# A nanobody against a PUA-like domain

The surface this nanobody covers runs along a β-strand of the target, a PUA-like domain-containing protein from Bacillota, and spreads onto neighbouring strands and an aromatic patch at the C-terminus. Every structure and binding effect described here is a prediction from computation, with no measurement behind it.

Target sequence: MIHELKTWSEYFHKLKTEEKTFEVRKNDRNFKVGDLLLLREYNPNTGYTNEVCWRKITYILDDPNFVKDGFVILGIKNAEVFF

Starting nanobody: QVQLVESGGGSVQPGESLRLSCQASGRLSDLFSMAWYRQAPGKQRELVARIFSFGTKIYGDSAWGRFTISRDNTRNTVYLQMTSLNVEDTAVYYCNGVRLKSPRSLNGRMYWGRGTQVTVSS

Predicted structure:
């Protein structure tokens, strides 16, 4: 499964450099470990920049003791598994 | 820079077939993925089909069992074969490509065509 997600420029830059290795999202996409993310950069002033990166979900944290109800934290890594 | 030019749109009746083409301005083999999206009036743009450079195909829910994406690297063209069309398939269809800037990190840039109109009406 591939999930196409809007990513604000501030967070996108850290994802692009792999400084940020997780995503916090509403749990509205039926995310599963092994799913791919097409992360699209979005600038709030100018819209989509057409910069993207591909990532793979490797872990899902949805424990209500640590994650707000209706949200999940996605552990992600570079999708080198395409190779 | 990658330029994408769609063709093959038009008006058809329900049940008919239509083949869309998208020609890329470079070698198609240099694009990590190619895709068709569509946008109906008042709706968000949605994925119809995607094909990766390594041959894997992914279809959106709207295309299930009716549409086929394919590529011809010698013609630098990606096709969308649409069958069993219905009025809900009426939309502008957009060609999409992703070129990798860094193959190790899979960072890239997305390119869009201008779109081709498909209208299904009786």
């Amino acid at each position: 499964m591939i999930h196409e997600l809007k990513t604000w420029s501030e967070y996108f830059h850290k994802l692009k450099t792999e400084e940020k290795t997780f995503e916090v999202r509403k749990n509205d996409r039926n995310f599963k470990v092994g799913d791919l993310l097409l992360l699209r950069e979005y600038n709030p002033n100018t819209g989509y920049t057409n910069e993207v990166c591909w990532r793979k979900i490797t872990y899902i944290l949805d424990d209500p003791n640590f994650v707000k109800d209706g949200f999940v934290i996605l552990g992600i890594k570079n999708a080198e598994v395409f190779f | 820079q990658v330029q994408l030019v769609e063709s093959g749109g038009g008006s058809v009746q329900p049940g008919e077939s239509l083949r869309l083409s998208c020609q890329a301005s470079g070698r198609l083999s240099d694009l990590f993925s190619m895709a068709w999206y569509r946008q109906a009036p008042g709706k968000q743009r949605e994925l119809v089909a995607r094909i990766f450079s390594f041959g894997t195909k992914i279809y959106g829910d709207s295309a299930w069992g009716r549409f086929t994406i394919s590529r011809d690297n010698t013609r630098n063209t990606v096709y969308l074969q649409m069958t069993s069309l219905n009025v809900e398939d009426t939309a502008v269809y957009y060609c999409n490509g992703v070129r990798l800037k860094s193959p190790r990190s899979l960072n890239g840039r997305m390119y869009w065509g201008r779109g081709t109109q498909v209208t299904v009406s009786s």

Residues are numbered sequentially along each chain, without an antibody numbering scheme. All mutations are in the binder, and each mutant is built from and compared with the working design, the best one so far.

## The CDR3 strand and its neighbours

Q: Binder Leu106 and Gly108 pair backbones with target Trp54 and Val52, while binder Asn107 hydrogen-bonds to target Lys16. What do L106T, N107S and G108V do together?

A: The combination is computed to be strongly unfavorable. No reliable binding position emerges, so contacts cannot tell us which mutation is responsible.

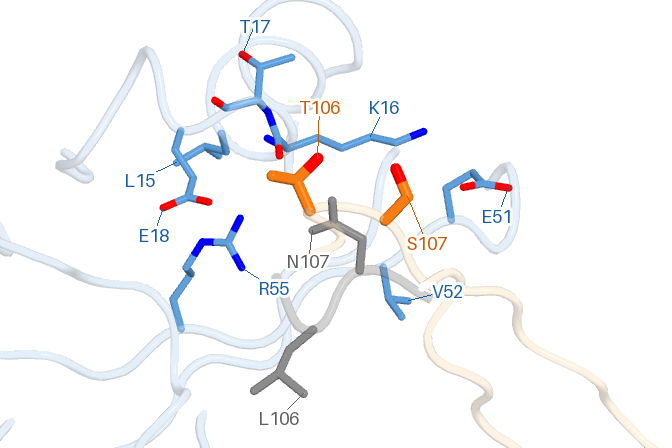
L106T and N107S overlaid on the working design's pose near target Lys16, Val52 and Arg55, with old side chains gray, new ones orange and target residues blue. Only one of the repeated predictions is pictured each time, with dashes for its possible hydrogen bonds; some don't hold up in repeat predictions, and the text doesn't count them.

Q: Binder Phe52 rests against target Ile2, Trp54 and Phe82. What about F52W with G108F, at the glycine paired with target Val52?

A: The modelled interface deteriorates sharply. The nanobody docks differently, with both new rings against target Phe83 and the pairing at binder position 108 gone. The original arrangement may lack room for the added bulk.

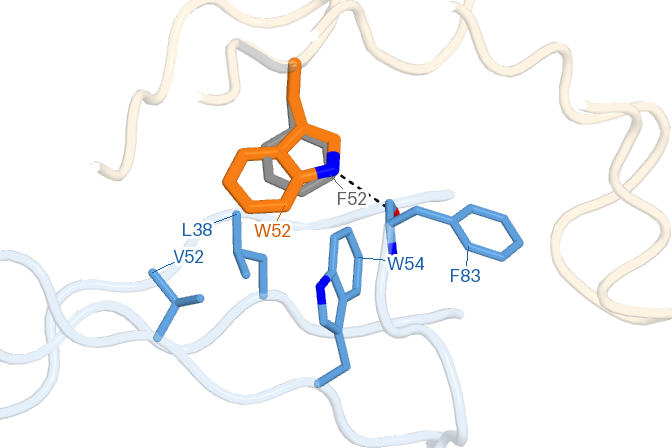
F52W near target Trp54 and Phe83, with the old binder laid onto the new pose.

Q: What happens with G108Y alone, replacing that same backbone-paired glycine?

A: It is computed to be very unfavorable. The binder shifts, the tyrosine only grazes target Phe83, and backbone bonds to target Val52, Trp54 and Arg55 disappear. A ring here probably prevents the strands from lying close.

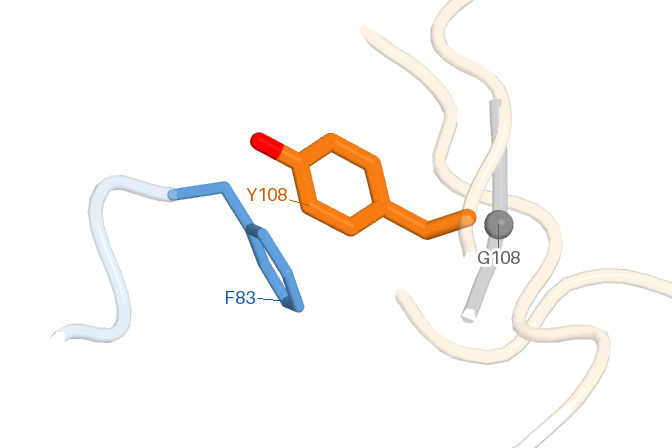
G108Y near target Phe83, with the old binder laid onto the new pose.

Q: Binder Met110 lies against target Arg40 and Val52 and pairs with target Asn50. How does M110Y fare with G108H, at the glycine just along the strand?

A: Again the modelled interface deteriorates greatly, and the prediction settles on no dependable arrangement. Histidine may crowd the strand, though the mutations cannot be separated.

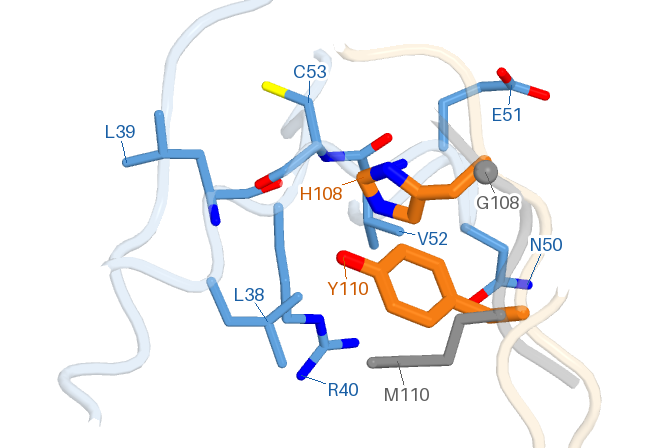
G108H and M110Y overlaid on the working design's pose near target Arg40, Asn50 and Val52.

## Around target Glu51, Val52 and Trp54

Q: Binder Lys101 forms a salt bridge with target Glu51. What does K101Y do?

A: The modelled interface improves, and Tyr101 joins the working design. The tyrosine both hydrogen-bonds to the glutamate and lies against it, although binder Leu106 loses touch with target Phe83. An exposed salt bridge is often worth little in water, so a ring that covers surface while keeping a polar bond may offer more.

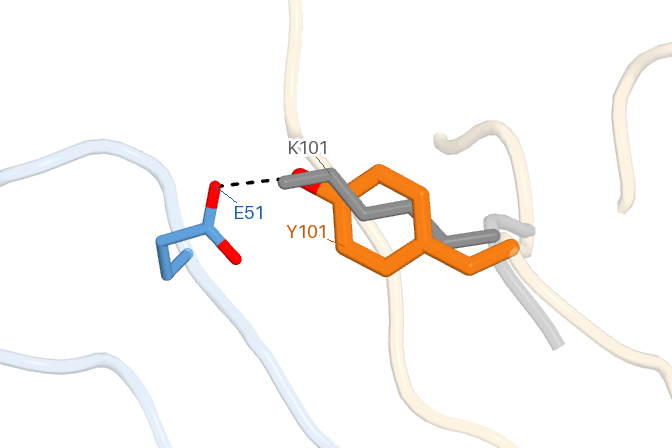
K101Y beside target Glu51.

Q: Binder Arg50 leans on target Trp54, Asn107 bonds to target Lys16 and Arg55, and Gly108 pairs with target Val52. What follows from R50Y, N107E and G108L?

A: This mutant is computed to be highly unfavorable and has no trustworthy docked position. Losing the glycine is a plausible cause, but the other mutations could contribute.

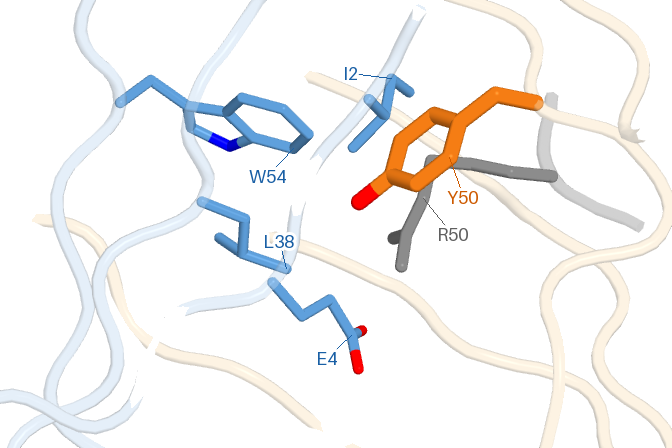
R50Y near target Ile2, Glu4, Leu38 and Trp54.

Q: And G108P, at the binder's backbone link to target Val52?

A: A large deterioration is predicted, again without a credible placement. Proline lacks an amide hydrogen and restricts the backbone, both likely problems for strand pairing.

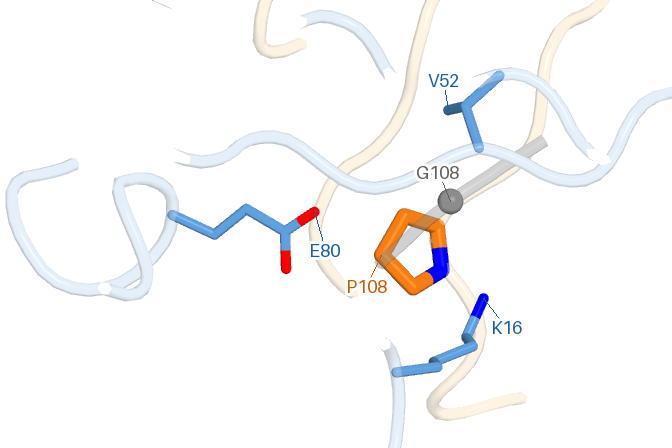
G108P near target Lys16, Val52 and Glu80.

Q: Binder Phe54 touches target Phe82, and Met110 covers target Arg40, Asn50 and Val52. What is the effect of F54M with M110Y?

A: The pair is computed to be strongly unfavorable. Binder Tyr110 keeps the old contacts and reaches target Glu4 and Leu38, but Met54 finds no stable partner. Binder Phe32 and Leu106 also let go of target Phe82, so uncovering that ring may be part of the cost.

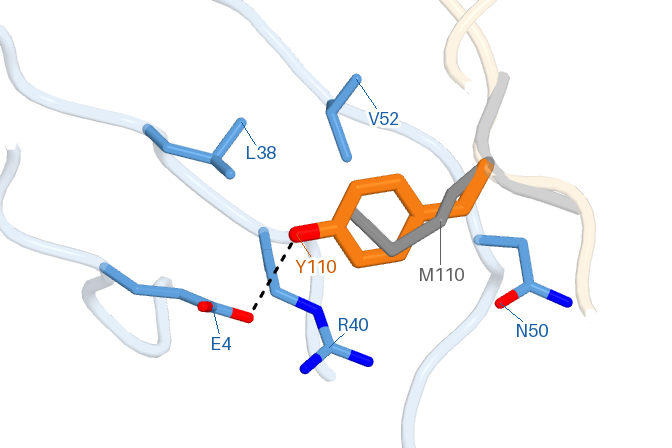
M110Y among target Glu4, Leu38, Arg40, Asn50 and Val52.

## Along CDR3

Q: Binder Val98 brushes target Val52 and Trp54, Pro103 skims target Glu80, and Leu106 nestles against target Trp54, Ala79 and Phe82. What do V98I, P103R and L106T bring?

A: The set is computed to be favorable, and all three are carried forward. Binder Ile98 fills space by target Leu38 and Trp54, and Arg103 lies along target Phe83. Binder Thr106 keeps the strand pairing and adds hydrogen bonds to target Arg55 and the backbone of Trp54 and Ala79. Its hydroxyl seems suited to these polar groups, though no single mutation can claim the gain.

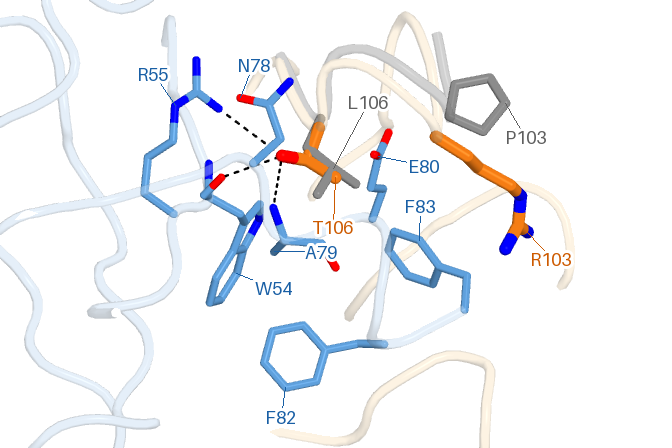
L106T and P103R near target Trp54, Arg55, Ala79 and Phe83.

Q: Binder Phe52 contacts target Ile2 and Trp54, Arg104 bonds through its backbone to target Asn78, and Met110 sits over target Val52. How do F52Y, R104K and M110F compare?

A: The modelled interface deteriorates badly. Binder Tyr52 and Phe110 keep their predecessors' contacts, and Lys104 trades the bond for a salt bridge with target Glu80. Binder Ser105 and Thr106, however, each lose a hydrogen bond, to target Arg55 and Trp54 respectively. A disturbed loop may outweigh the new contacts.

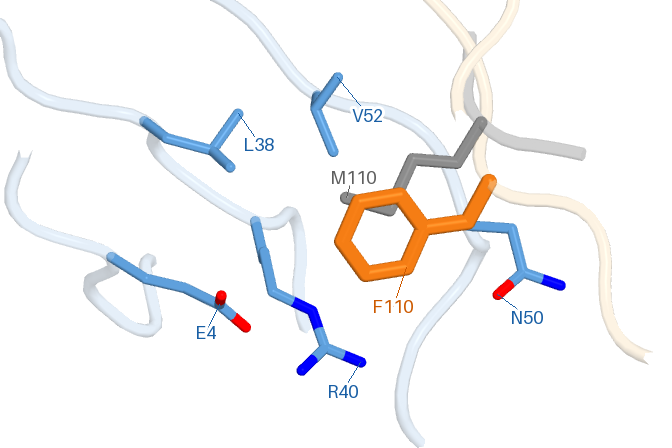
M110F near target Leu38, Arg40, Asn50 and Val52.

Q: Binder Thr106 bonds to target Trp54, Arg55 and Ala79, and Asn107 to target Lys16 and Arg55. What about T106L with N107R?

A: This is computed to be unfavorable. The leucine regains target Phe82 but cannot make the hydroxyl's bonds, while the arginine brings a positive charge close to target Lys16. Either could explain the decline.

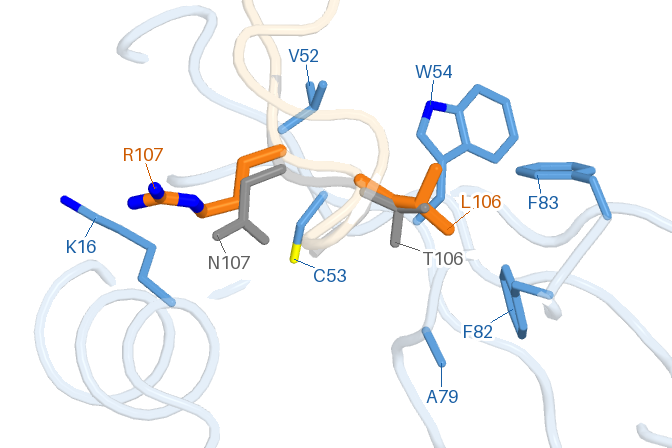
T106L and N107R near target Lys16, Trp54, Ala79 and Phe82.

Q: Binder Leu100 makes glancing contact with target Trp54, and Gly108 pairs with target Val52. What comes of L100V and G108T?

A: The modelled interface deteriorates severely. The threonine keeps the pairing and adds a bond to target Val52, and the valine meets target Phe83, yet binder Tyr101 comes off target Glu51. Even a side chain that preserves the pairing may strain the loop, though L100V could share the blame.

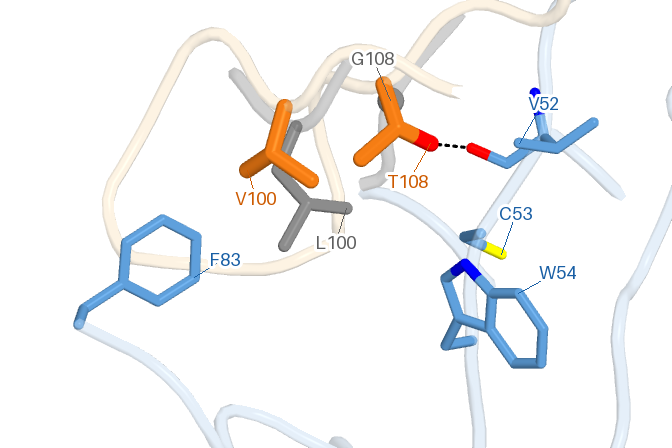
G108T and L100V near target Val52, Trp54 and Phe83.

## CDR1, CDR2 and the strand's flank

Q: Binder Phe32 and Phe52 both lie against target Trp54, with the latter also touching target Ile2. What do F32I and F52L do?

A: The modelled interface improves, and both enter the working design. Binder Ile32 spans target Trp54 and Phe82, while Leu52 bridges target Ile2 and Phe82. Binder Arg50 swaps target Trp54 for a salt bridge with Glu4, and Thr106 takes over from Arg104 in bonding to target Asn78. Smaller aliphatic side chains may fit better around the target's rings.

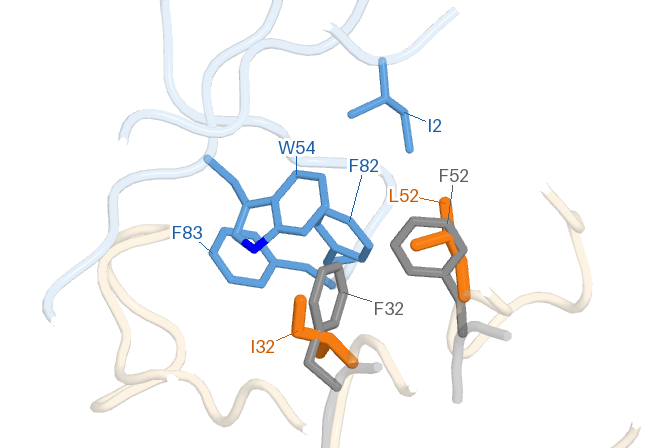
F32I and F52L near target Ile2, Trp54 and Phe82.

Q: Binder Arg109 lies along target Asn50 and forms a salt bridge with target Glu51. Does R109K matter?

A: The modelled interface is essentially unchanged, and arginine stays. The lysine makes only faint contact, suggesting that this salt bridge contributes little.

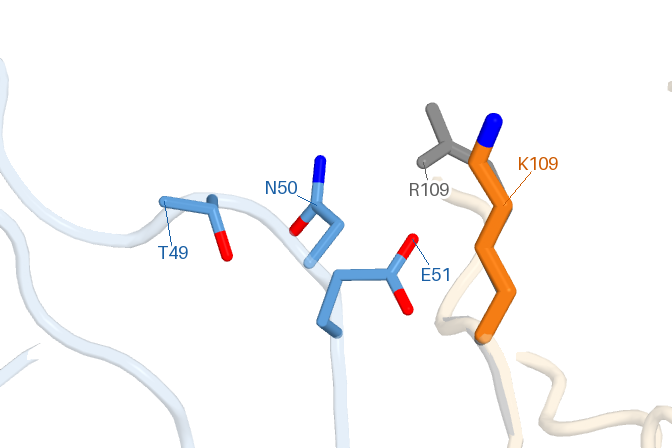
R109K near target Thr49, Asn50 and Glu51.

Q: Binder Ser53 just reaches target Phe82. How does S53W fare?

A: The mutation is computed to be unfavorable. The tryptophan rests on target Phe82 and bonds to its backbone, but binder Ile32 and Thr106 lose their side-chain packing with target Trp54. A gain at the rim apparently costs contact at the centre.

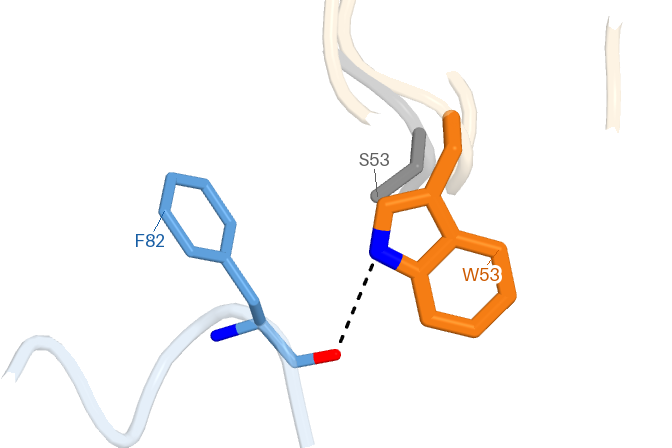
S53W beside target Phe82.

Q: Binder Ile32 touches target Trp54 and Phe82. What does I32V change?

A: It is computed to be about neutral, so isoleucine remains. The valine keeps only target Phe82, but binder Leu52 picks up target Trp54, which probably compensates.

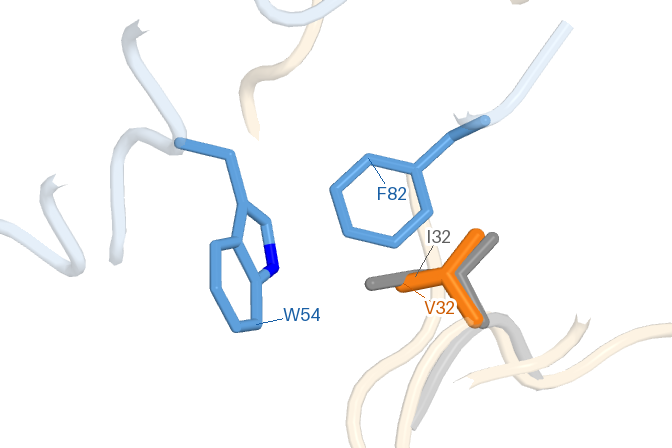
I32V near target Trp54 and Phe82.

## Beside target Lys16

Q: Binder Asn107 bonds to target Arg55 and the backbone of Lys16, while Arg109 pairs with target Glu51. What happens with N107Q and R109L?

A: The modelled interface deteriorates steeply. The glutamine still bonds to target Lys16 but misses Arg55, and the leucine touches target Glu51 without a salt bridge. Packing against target Trp54, Val81 and Phe82 also thins, so the binder may be seated less snugly.

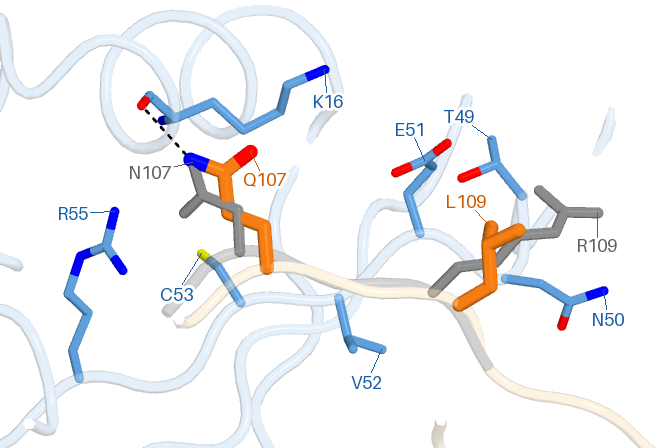
N107Q and R109L near target Lys16, Glu51, Cys53 and Arg55.

Q: Binder Ser102 lightly touches target Phe83, and Asn107 links target Lys16 and Arg55. What is the result of S102E with N107L?

A: The pair is computed to be very unfavorable. The glutamate has no lasting partner, and the leucine meets target Lys16 and Cys53 without hydrogen bonds. Binder Thr106 also loses bonds to target Trp54 and Asn78, suggesting that the asparagine helps position its neighbour.

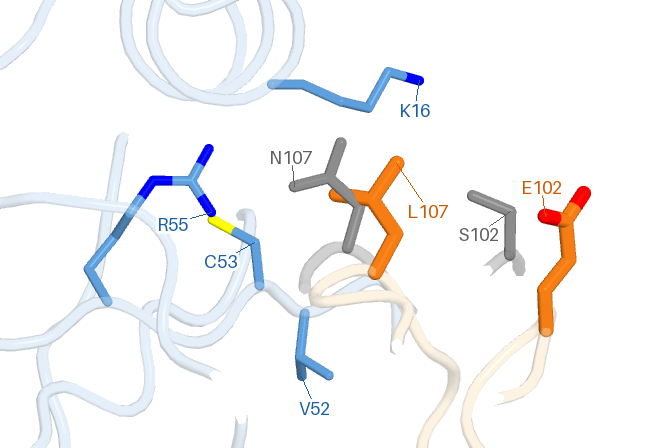
S102E and N107L near target Lys16, Cys53 and Arg55.

## What this target wants from a binder

The best design carries F32I, F52L, V98I, K101Y, P103R and L106T. Its interface is confidently predicted and computed to be far more favorable than the starting one.

Final nanobody: QVQLVESGGGSVQPGESLRLSCQASGRLSDLISMAWYRQAPGKQRELVARILSFGTKIYGDSAWGRFTISRDNTRNTVYLQMTSLNVEDTAVYYCNGIRLYSRRSTNGRMYWGRGTQVTVSS

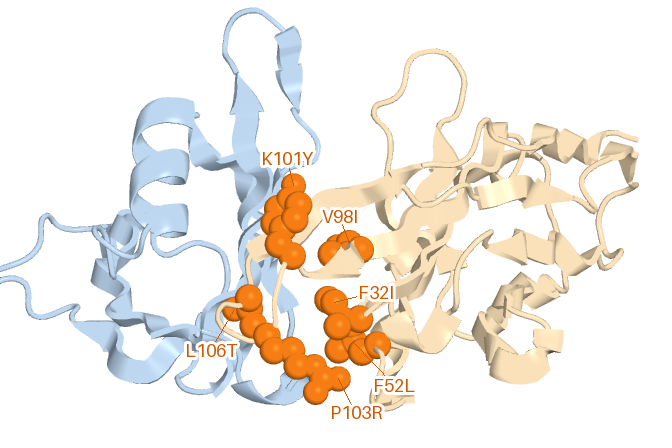
The final complex, with the target pale blue, the binder pale orange and side chains that differ from the start shown as orange spheres.

The predictions favor a CDR3 strand in which binder positions 106, 108 and 110 pair with target Trp54, Val52 and Asn50. Glycine at 108 has the strongest support, since every mutant replacing it fares far worse. Small polar side chains, Thr106 and Asn107, appear to suit the pocket around target Lys16, Arg55 and Asn78. Met110 is the safer choice over aromatics, although these are only tried alongside other mutations.

Around the strand, the models prefer tyrosine at binder position 101 against target Glu51, and accept arginine or lysine at 109. Target Ile2, Leu38, Trp54 and Phe82 are best covered by medium-sized aliphatic residues at binder positions 32, 52 and 98, with Phe54 retained and Arg103 against target Phe83. The predictions argue against bulk at binder position 53, positive charge facing target Lys16, and new peripheral contacts that come at the expense of the strand or the packing on target Trp54.